Scientist: The site on this MADF domain-containing protein from Pleocyemata is a helical surface crowded with arginines, with a few acidic and hydrophobic side chains among them. How does a 68-residue minibinder accommodate so much charge and still pack closely?

The target sequence is MSDTCAVKDKEREVMVDFNNIYRNHVALWKVKSKEYSNRNLRNKGIDELHGKLQELDPHCTQDDVMKKINSLRSSFRRELRKHESSKKSGNSTDDIYTPTLWYFEDMMFICDQELPRESTSNMESVNEEVSCKDLPKTG

The starting binder is SIEDLKRELRFLIYKMADNQDEIREQIEEIESGENRERNKRILERLIEQLETIEALAKAVAELLARLA

Predicted starting complex, target first:
Amino acid sequence: MSDTCAVKDKEREVMVDFNNIYRNHVALWKVKSKEYSNRNLRNKGIDELHGKLQELDPHCTQDDVMKKINSLRSSFRRELRKHESSKKSGNSTDDIYTPTLWYFEDMMFICDQELPRESTSNMESVNEEVSCKDLPKTG
Amino acid sequence: SIEDLKRELRFLIYKMADNQDEIREQIEEIESGENRERNKRILERLIEQLETIEALAKAVAELLARLA
Repeated sequence: MSDTCAVKDKEREVMVDFNNIYRNHVALWKVKSKEYSNRNLRNKGIDELHGKLQELDPHCTQDDVMKKINSLRSSFRRELRKHESSKKSGNSTDDIYTPTLWYFEDMMFICDQELPRESTSNMESVNEEVSCKDLPKTG
Repeated sequence: SIEDLKRELRFLIYKMADNQDEIREQIEEIESGENRERNKRILERLIEQLETIEALAKAVAELLARLA
């Protein structure tokens, strides 16, 4: 495989689209969502990802799609751990490892597997110990 | 159908493989520092693997219901 700039640009453009498709199909990654249980939504997502990946490898299979997803997630987790480890070592902000993975920001959504509820709710009266702090996690 | 079940099982197999990889990665980081926080994260990943197995069990139960 050649390592030309044109080849890398094409590969990155396809993978940007691949990651966007993946992000949009929550059934493929958001374990606590209702969509995760819906196999039709999962299959639709896999089919769309397969079509996109075929732009780089016309012979790829749907197993190759799942392997690619796992590879992207593994590389992302490795970079995330480097970043978080640099923060926990007590480094100053200037010493914190900045991930170099080109899709790092685009993959941050997988950290939402335990997504907080988007609905903002104050503590209900049943739990009215403290309500002075609204939930800041609303979009 | 049986083909739908096979696709669902394959999806779960790859999800379990990813979870196993994540746990392995966490274990590799234990040497740099141990502590209760790392152990908690490892246990949380194990729970996620169990939830994946539960989803598989639900898929099989649905198939059994259709076979009736």

Colleague: Every structure here is a model, so read each effect on binding as a prediction rather than a measurement. The binder starts by presenting its first helix. Its Arg7 pairs with target Asp47, and its Glu8, Asp18 and Glu25 pair with target arginines. Between these, the binder's Phe11 and Tyr14 rest against target Met66.

Scientist: What would you expect p.Phe11Met to do to the strength of binding?

Colleague: Probably weaken it greatly. The binder's Phe11 packs against target Tyr36, Arg42 and Met66, whereas the methionine design has no reliable pose. Methionine is hydrophobic too, but narrow and flexible, so I infer that this spot needs a broad, rigid ring. The starting binder remains the running best.

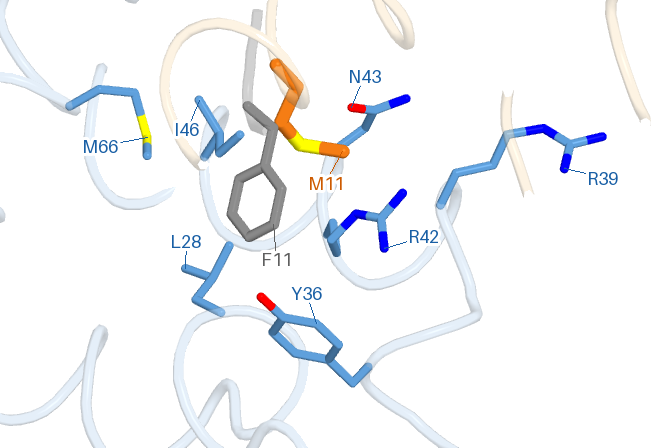
The p.Phe11Met design is laid onto the earlier pose, with the old side chain gray, the new one orange, and target residues including Tyr36, Arg42 and Met66 blue. Here and below, any dashes link polar atoms that lie close in one sampled model; a bond that most other predictions lack is treated as absent in the text.

Scientist: Should p.Leu5Arg go into the affinity-maturation round?

Colleague: Yes, it is predicted to boost binding, and this design becomes the running best. Neither leucine nor arginine at binder position 5 makes a steady contact with the target. The pose shifts, and binder Glu25 gains packing against target Arg77. The benefit may be indirect, but the contacts do not show how it arises.

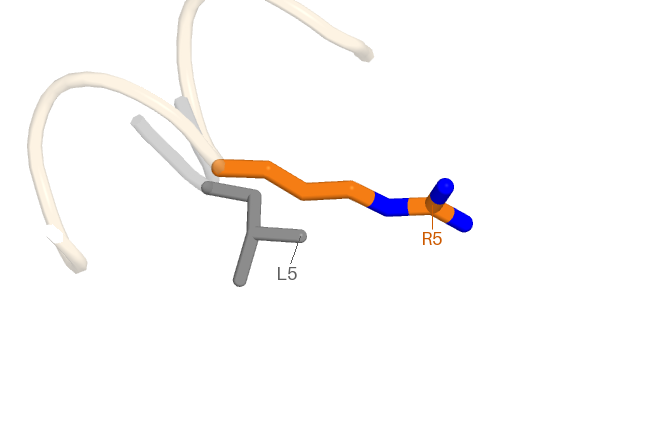
A close-up shows p.Leu5Arg, with no target residue near enough to be drawn.

Scientist: Should the p.Tyr14Phe design bind worse than the running best?

Colleague: No, it is expected to bind about the same, so tyrosine stays. Despite a shift in pose, either ring packs against target Asp63, Met66 and Lys67. The hydrogen bond to target Asn70 involves the backbone and survives as well. That suggests the hydroxyl adds little in this design.

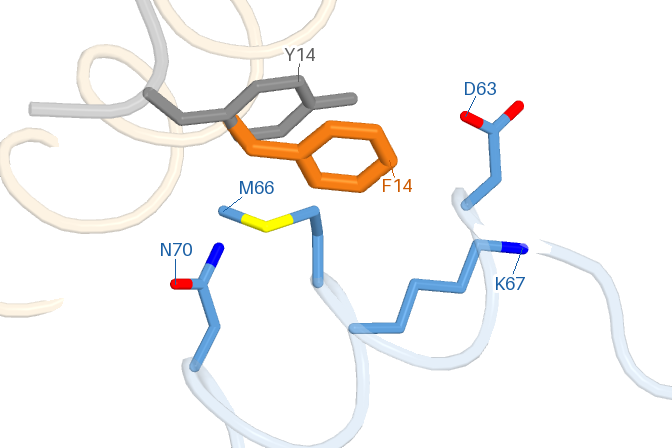
The p.Tyr14Phe substitution is shown beside target Asp63, Met66, Lys67 and Asn70.

Scientist: Summarise the consequence of p.Glu22Arg for binding.

Colleague: Essentially unaltered binding is predicted, and we keep Glu22. Both side chains pack against target Arg77, so this contact may depend more on their methylene groups than on charge. As the pose adjusts, binder Glu25 gains a salt bridge to target Arg81 but stops packing on Arg77, and binder Asp18 stops packing on target Arg73. Those changes may offset one another.

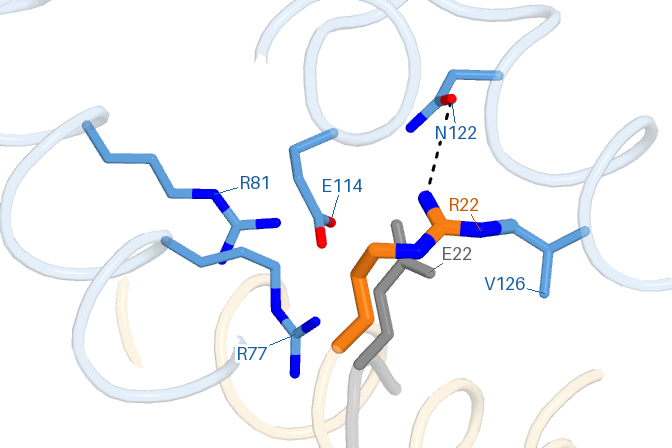
The p.Glu22Arg substitution is shown with nearby target residues, including Arg77, Arg81 and Glu114.

Scientist: What do you expect from p.Asp21Glu?

Colleague: Probably no real change in binding, and the running best stands. The binder's Asp21 only grazes target Asn70 and Arg77. In the shifted pose, the longer glutamate grazes Ser74 and Arg77 instead, so the extra reach yields no firm contact.

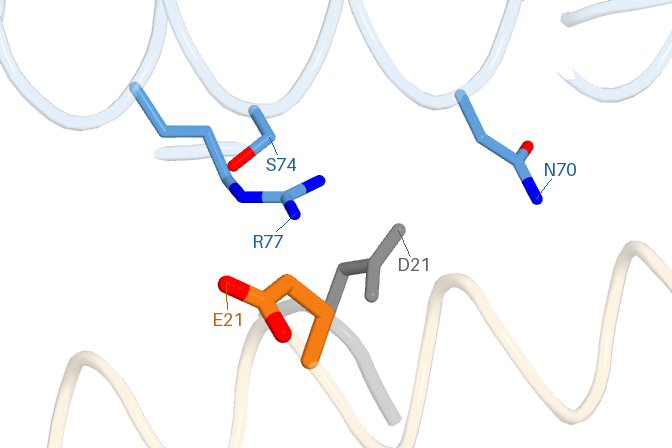
The p.Asp21Glu substitution is shown near target Asn70, Ser74 and Arg77.

Scientist: Does p.Asp21Asn belong in the maturation round?

Colleague: It is optional, since predicted binding is about the same, and we do not carry it forward. Asparagine also trades the faint contact with target Asn70 for one with Ser74, still brushing Arg77. The pose moves, and binder Phe11 loses its packing on target Tyr36. With both a longer acid and a neutral amide tolerated, position 21 looks peripheral.

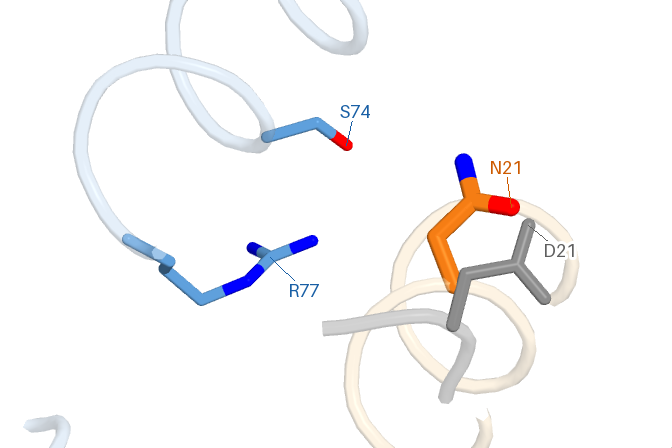
The p.Asp21Asn substitution is shown near target Ser74 and Arg77, with the old binder laid onto the new pose.

Scientist: Would the p.Glu8Phe design bind less well than the running best?

Colleague: Yes, far less well by prediction, so Glu8 stays. In the running best, the binder's glutamate packs against target Arg39 and forms a salt bridge with it. With phenylalanine, no dependable pose emerges. An aromatic ring can stack on arginine, but here that apparently cannot replace a carboxylate.

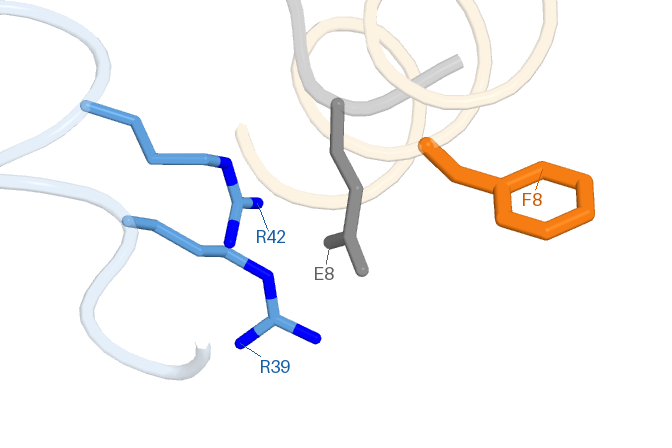
The p.Glu8Phe design is laid onto the earlier pose beside target Arg39 and Arg42.

Scientist: Sum up the effect of p.Asp18Ile.

Colleague: Sharply reduced binding is predicted, and we leave it out. The binder's Asp18 packs against target Asn70 and Arg73 and forms salt bridges to both Arg73 and Arg77. The isoleucine design cannot be placed with confidence. A branched hydrocarbon would probably leave those two neighbouring positive charges without their shared partner.

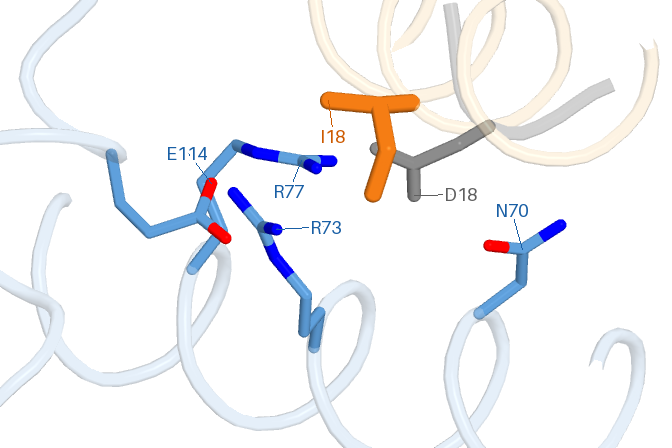
The p.Asp18Ile substitution is shown with target Asn70, Arg73, Arg77 and Glu114.

Scientist: What is p.Glu8Arg likely to do to binding strength?

Colleague: Probably weaken it severely, so the running best is unchanged. The binder's glutamate has both packing and a salt bridge with target Arg39, while the arginine design has no convincing pose. Reversing the charge plausibly turns attraction into repulsion, especially with target Arg42 close by.

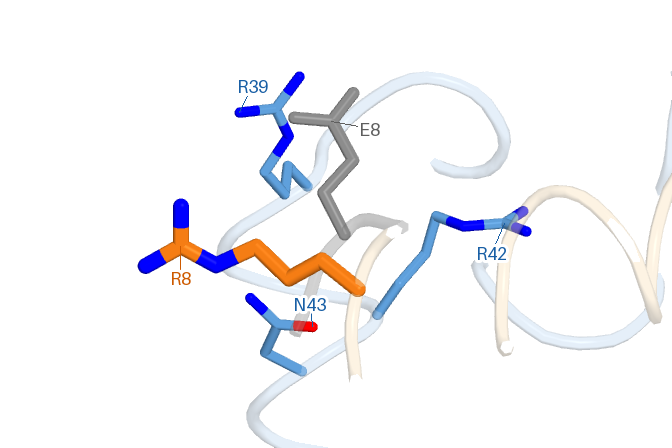
The p.Glu8Arg substitution is shown beside target Arg39, Arg42 and Asn43.

Scientist: Should we take p.Phe11Trp into maturation?

Colleague: Yes, the prediction is stronger binding, and it joins p.Leu5Arg in the running best. The binder's phenylalanine packs against target Tyr36, Arg42 and Met66. In a shifted pose, tryptophan keeps Arg42 and Met66, loses steady contact with Tyr36, and reaches Leu28 and Ile46. Its larger ring seems to cover more of this hydrophobic patch, which also fits the poor result for slender methionine.

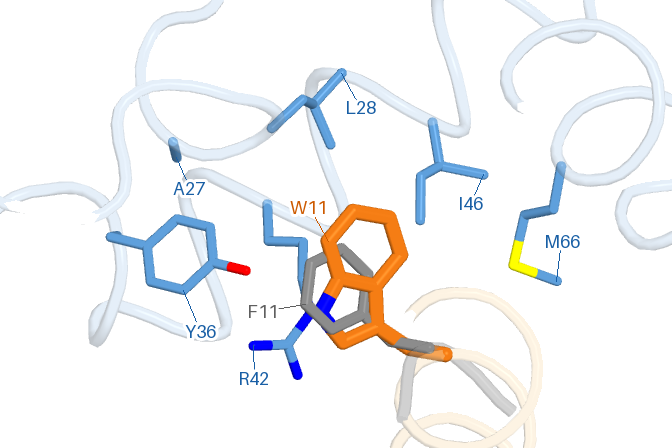
The p.Phe11Trp substitution is shown among target Ala27, Leu28, Tyr36, Arg42, Ile46 and Met66.

Scientist: Should the p.Glu8Thr design bind worse than this running best?

Colleague: Yes, it is expected to be much worse, and we keep glutamate. The binder's Glu8 now packs against target Arg39 without a steady salt bridge, yet threonine still leaves the pose uncertain. It is shorter, uncharged and less suited to a helix, any of which could contribute.

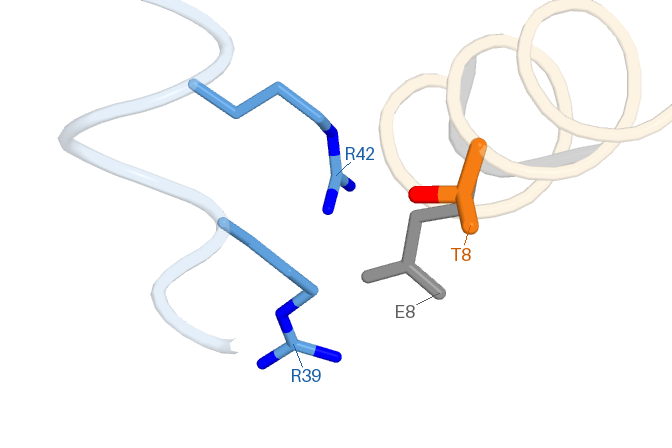
The p.Glu8Thr design is laid onto the earlier pose near target Arg39 and Arg42.

Scientist: Summarise what p.Glu8Arg does now that the binder carries Trp11.

Colleague: Predicted binding is again greatly reduced, so Glu8 stays. The glutamate packs against target Arg39, and no trustworthy pose is found with arginine in its place. The tryptophan apparently cannot compensate for a positive charge facing the target's arginines.

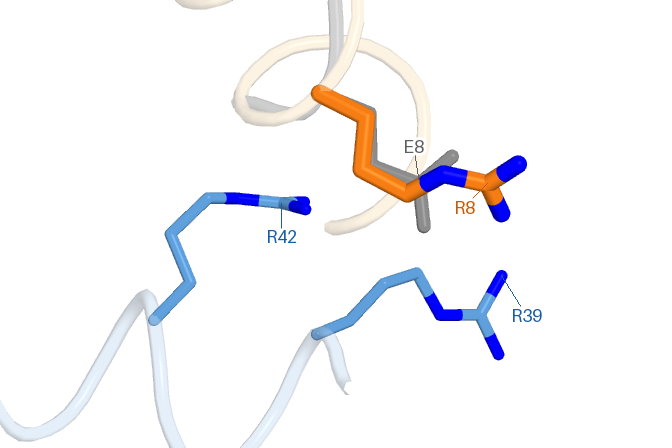
The p.Glu8Arg design is laid onto the earlier pose next to target Arg39 and Arg42.

Scientist: What change in binding, if any, would you expect from p.Arg10Val?

Colleague: Probably none to speak of, and the running best holds. The binder's Arg10 only brushes target Asp63 and Met66, and valine brushes Asp63 alone. The pose shifts, binder Tyr14 gains a hydrogen bond to target Asp63, and binder Glu22 is no longer close to the like charge of target Glu114. Both changes sound helpful, yet they bring no clear predicted gain.

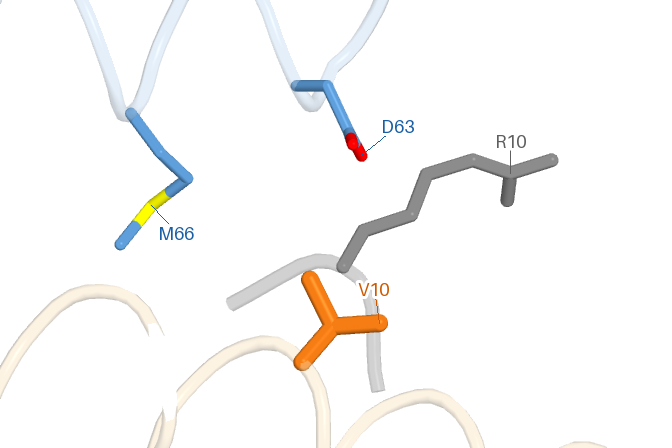
The p.Arg10Val substitution is shown near target Asp63 and Met66.

Scientist: Is p.Glu8Ile one for the maturation round?

Colleague: No, it is predicted to undermine binding badly, and we set it aside. The binder's glutamate packs against target Arg39, but the isoleucine design has no well-defined pose. As with phenylalanine, hydrophobic surface alone does not seem to satisfy this basic patch.

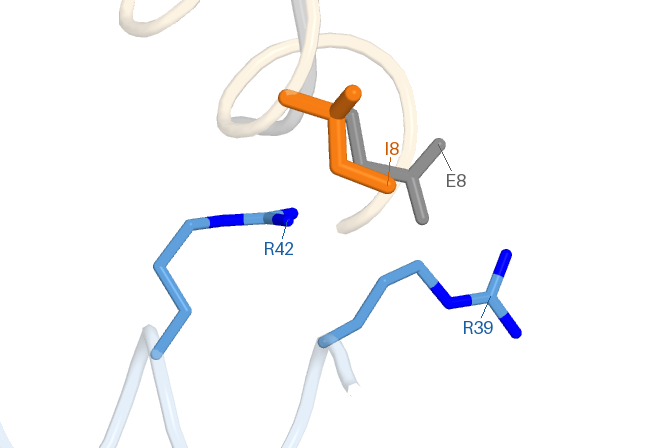
The p.Glu8Ile design is laid onto the earlier pose by target Arg39 and Arg42.

Scientist: Would the p.Gln26Glu design fall behind the running best?

Colleague: No, its expected binding is about level, so we keep glutamine. Either side chain at binder position 26 makes only glancing contact with target Arg81. The pose moves, and binder Glu22 again loses its proximity to target Glu114. The added acid forms no salt bridge, so merely being near an arginine appears insufficient.

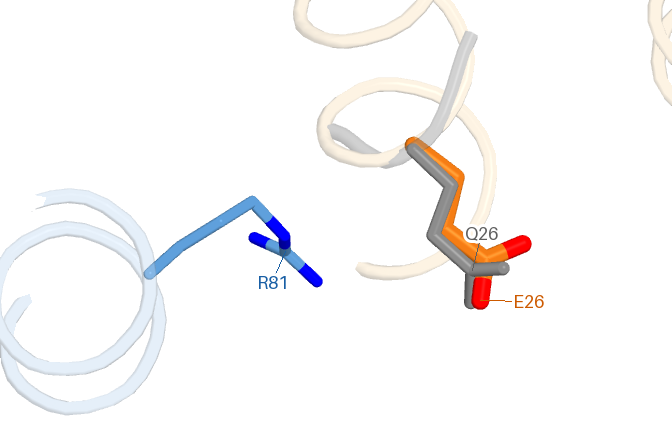
The p.Gln26Glu substitution is shown near target Arg81.

Scientist: Sum up the binding consequence of p.Arg10Glu.

Colleague: Enhanced binding is predicted, and it joins p.Leu5Arg+p.Phe11Trp in the running best. The binder's arginine lightly touches target Asp63 and Met66, while glutamate has no steady contact. The pose shifts and binder Tyr14 gains a hydrogen bond to target Asp63, but valine produces that bond too, without a clear benefit. Negative charge may suit the arginine-rich surface from a distance, though the contacts do not establish that.

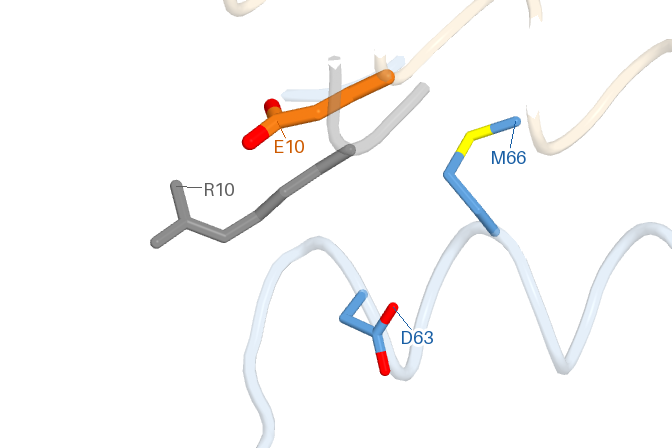
The p.Arg10Glu substitution is shown with target Asp63 and Met66.

Scientist: How would you expect p.Glu8Lys to affect binding?

Colleague: It would probably weaken it drastically, so glutamate remains. The binder's Glu8 now packs against target Arg39 and forms a salt bridge with Arg42, whereas the lysine design has no credible pose. Repulsion is a likely contributor, but neutral replacements also fare badly, which points to the loss of glutamate itself as the shared problem.

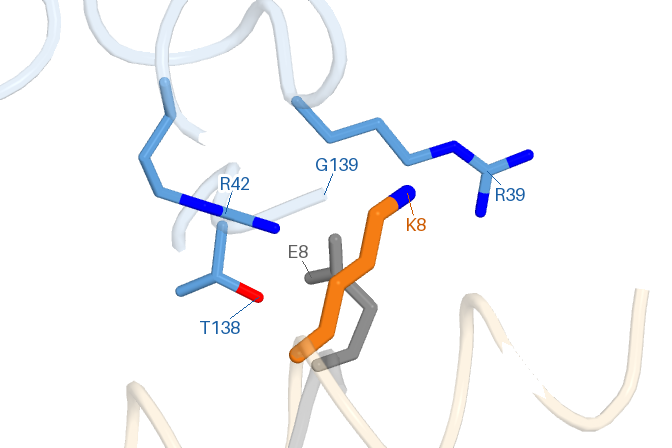
The p.Glu8Lys design is laid onto the earlier pose with target Arg39, Arg42, Thr138 and Gly139.

Scientist: Should p.Gln49Leu go into the maturation round?

Colleague: No, it is predicted to weaken binding, and we keep Gln49. This position lies on the binder's second helix, and neither side chain contacts the target steadily. The pose shifts, but the contacts do not explain the loss.

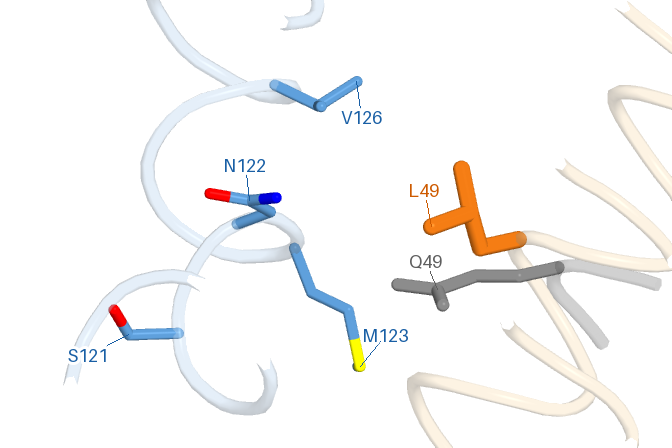
The p.Gln49Leu substitution is shown with target Ser121, Asn122, Met123 and Val126.

Scientist: Which design comes out best overall?

Colleague: It is p.Leu5Arg+p.Arg10Glu+p.Phe11Trp, which is predicted to bind far better than the starting binder and has a confidently modelled interface.

Its sequence is SIEDRKRELEWLIYKMADNQDEIREQIEEIESGENRERNKRILERLIEQLETIEALAKAVAELLARLA

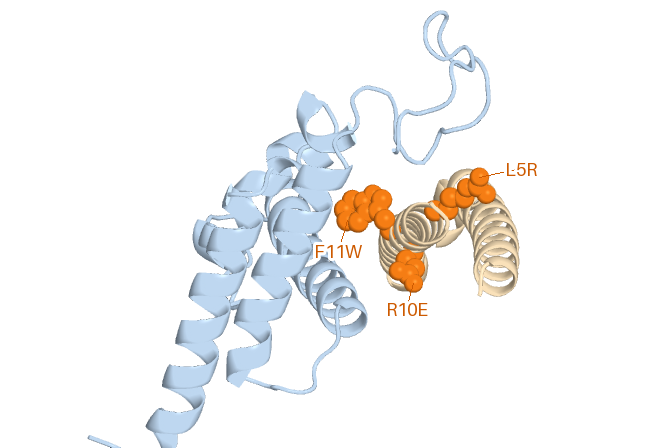
The whole final complex is shown with the target pale blue, the binder pale orange, and the side chains that differ from the start as orange spheres.

Scientist: So what does this target want from a binder?

Colleague: The predictions favor a helix that sets acids against the target's arginines, with aromatic rings between them. The binder's Glu8 faces target Arg39 and Arg42, and its Asp18 bridges target Arg73 and Arg77. At binder position 11, tryptophan is the best side chain tried, packing in the final model against target Leu28, Tyr36, Arg42, Ile46 and Met66. At position 14, either tyrosine or phenylalanine can cover target Asp63, Met66 and Lys67.

Further salt bridges link binder Arg7 to target Asp47, Glu25 to target Arg77 and Arg81, Glu28 to target Arg78, and Glu29 to target Arg81, although no substitution tests them. Binder positions 21, 22 and 26 tolerate the changes tried. Arg5 and Glu10 are favored without steady target contacts, so their benefit may not transfer to another scaffold.

The predictions argue against leucine at binder position 49, and most strongly against neutral or positive side chains at 8, a hydrocarbon in place of the acid at 18, and giving up the aromatic ring at 11.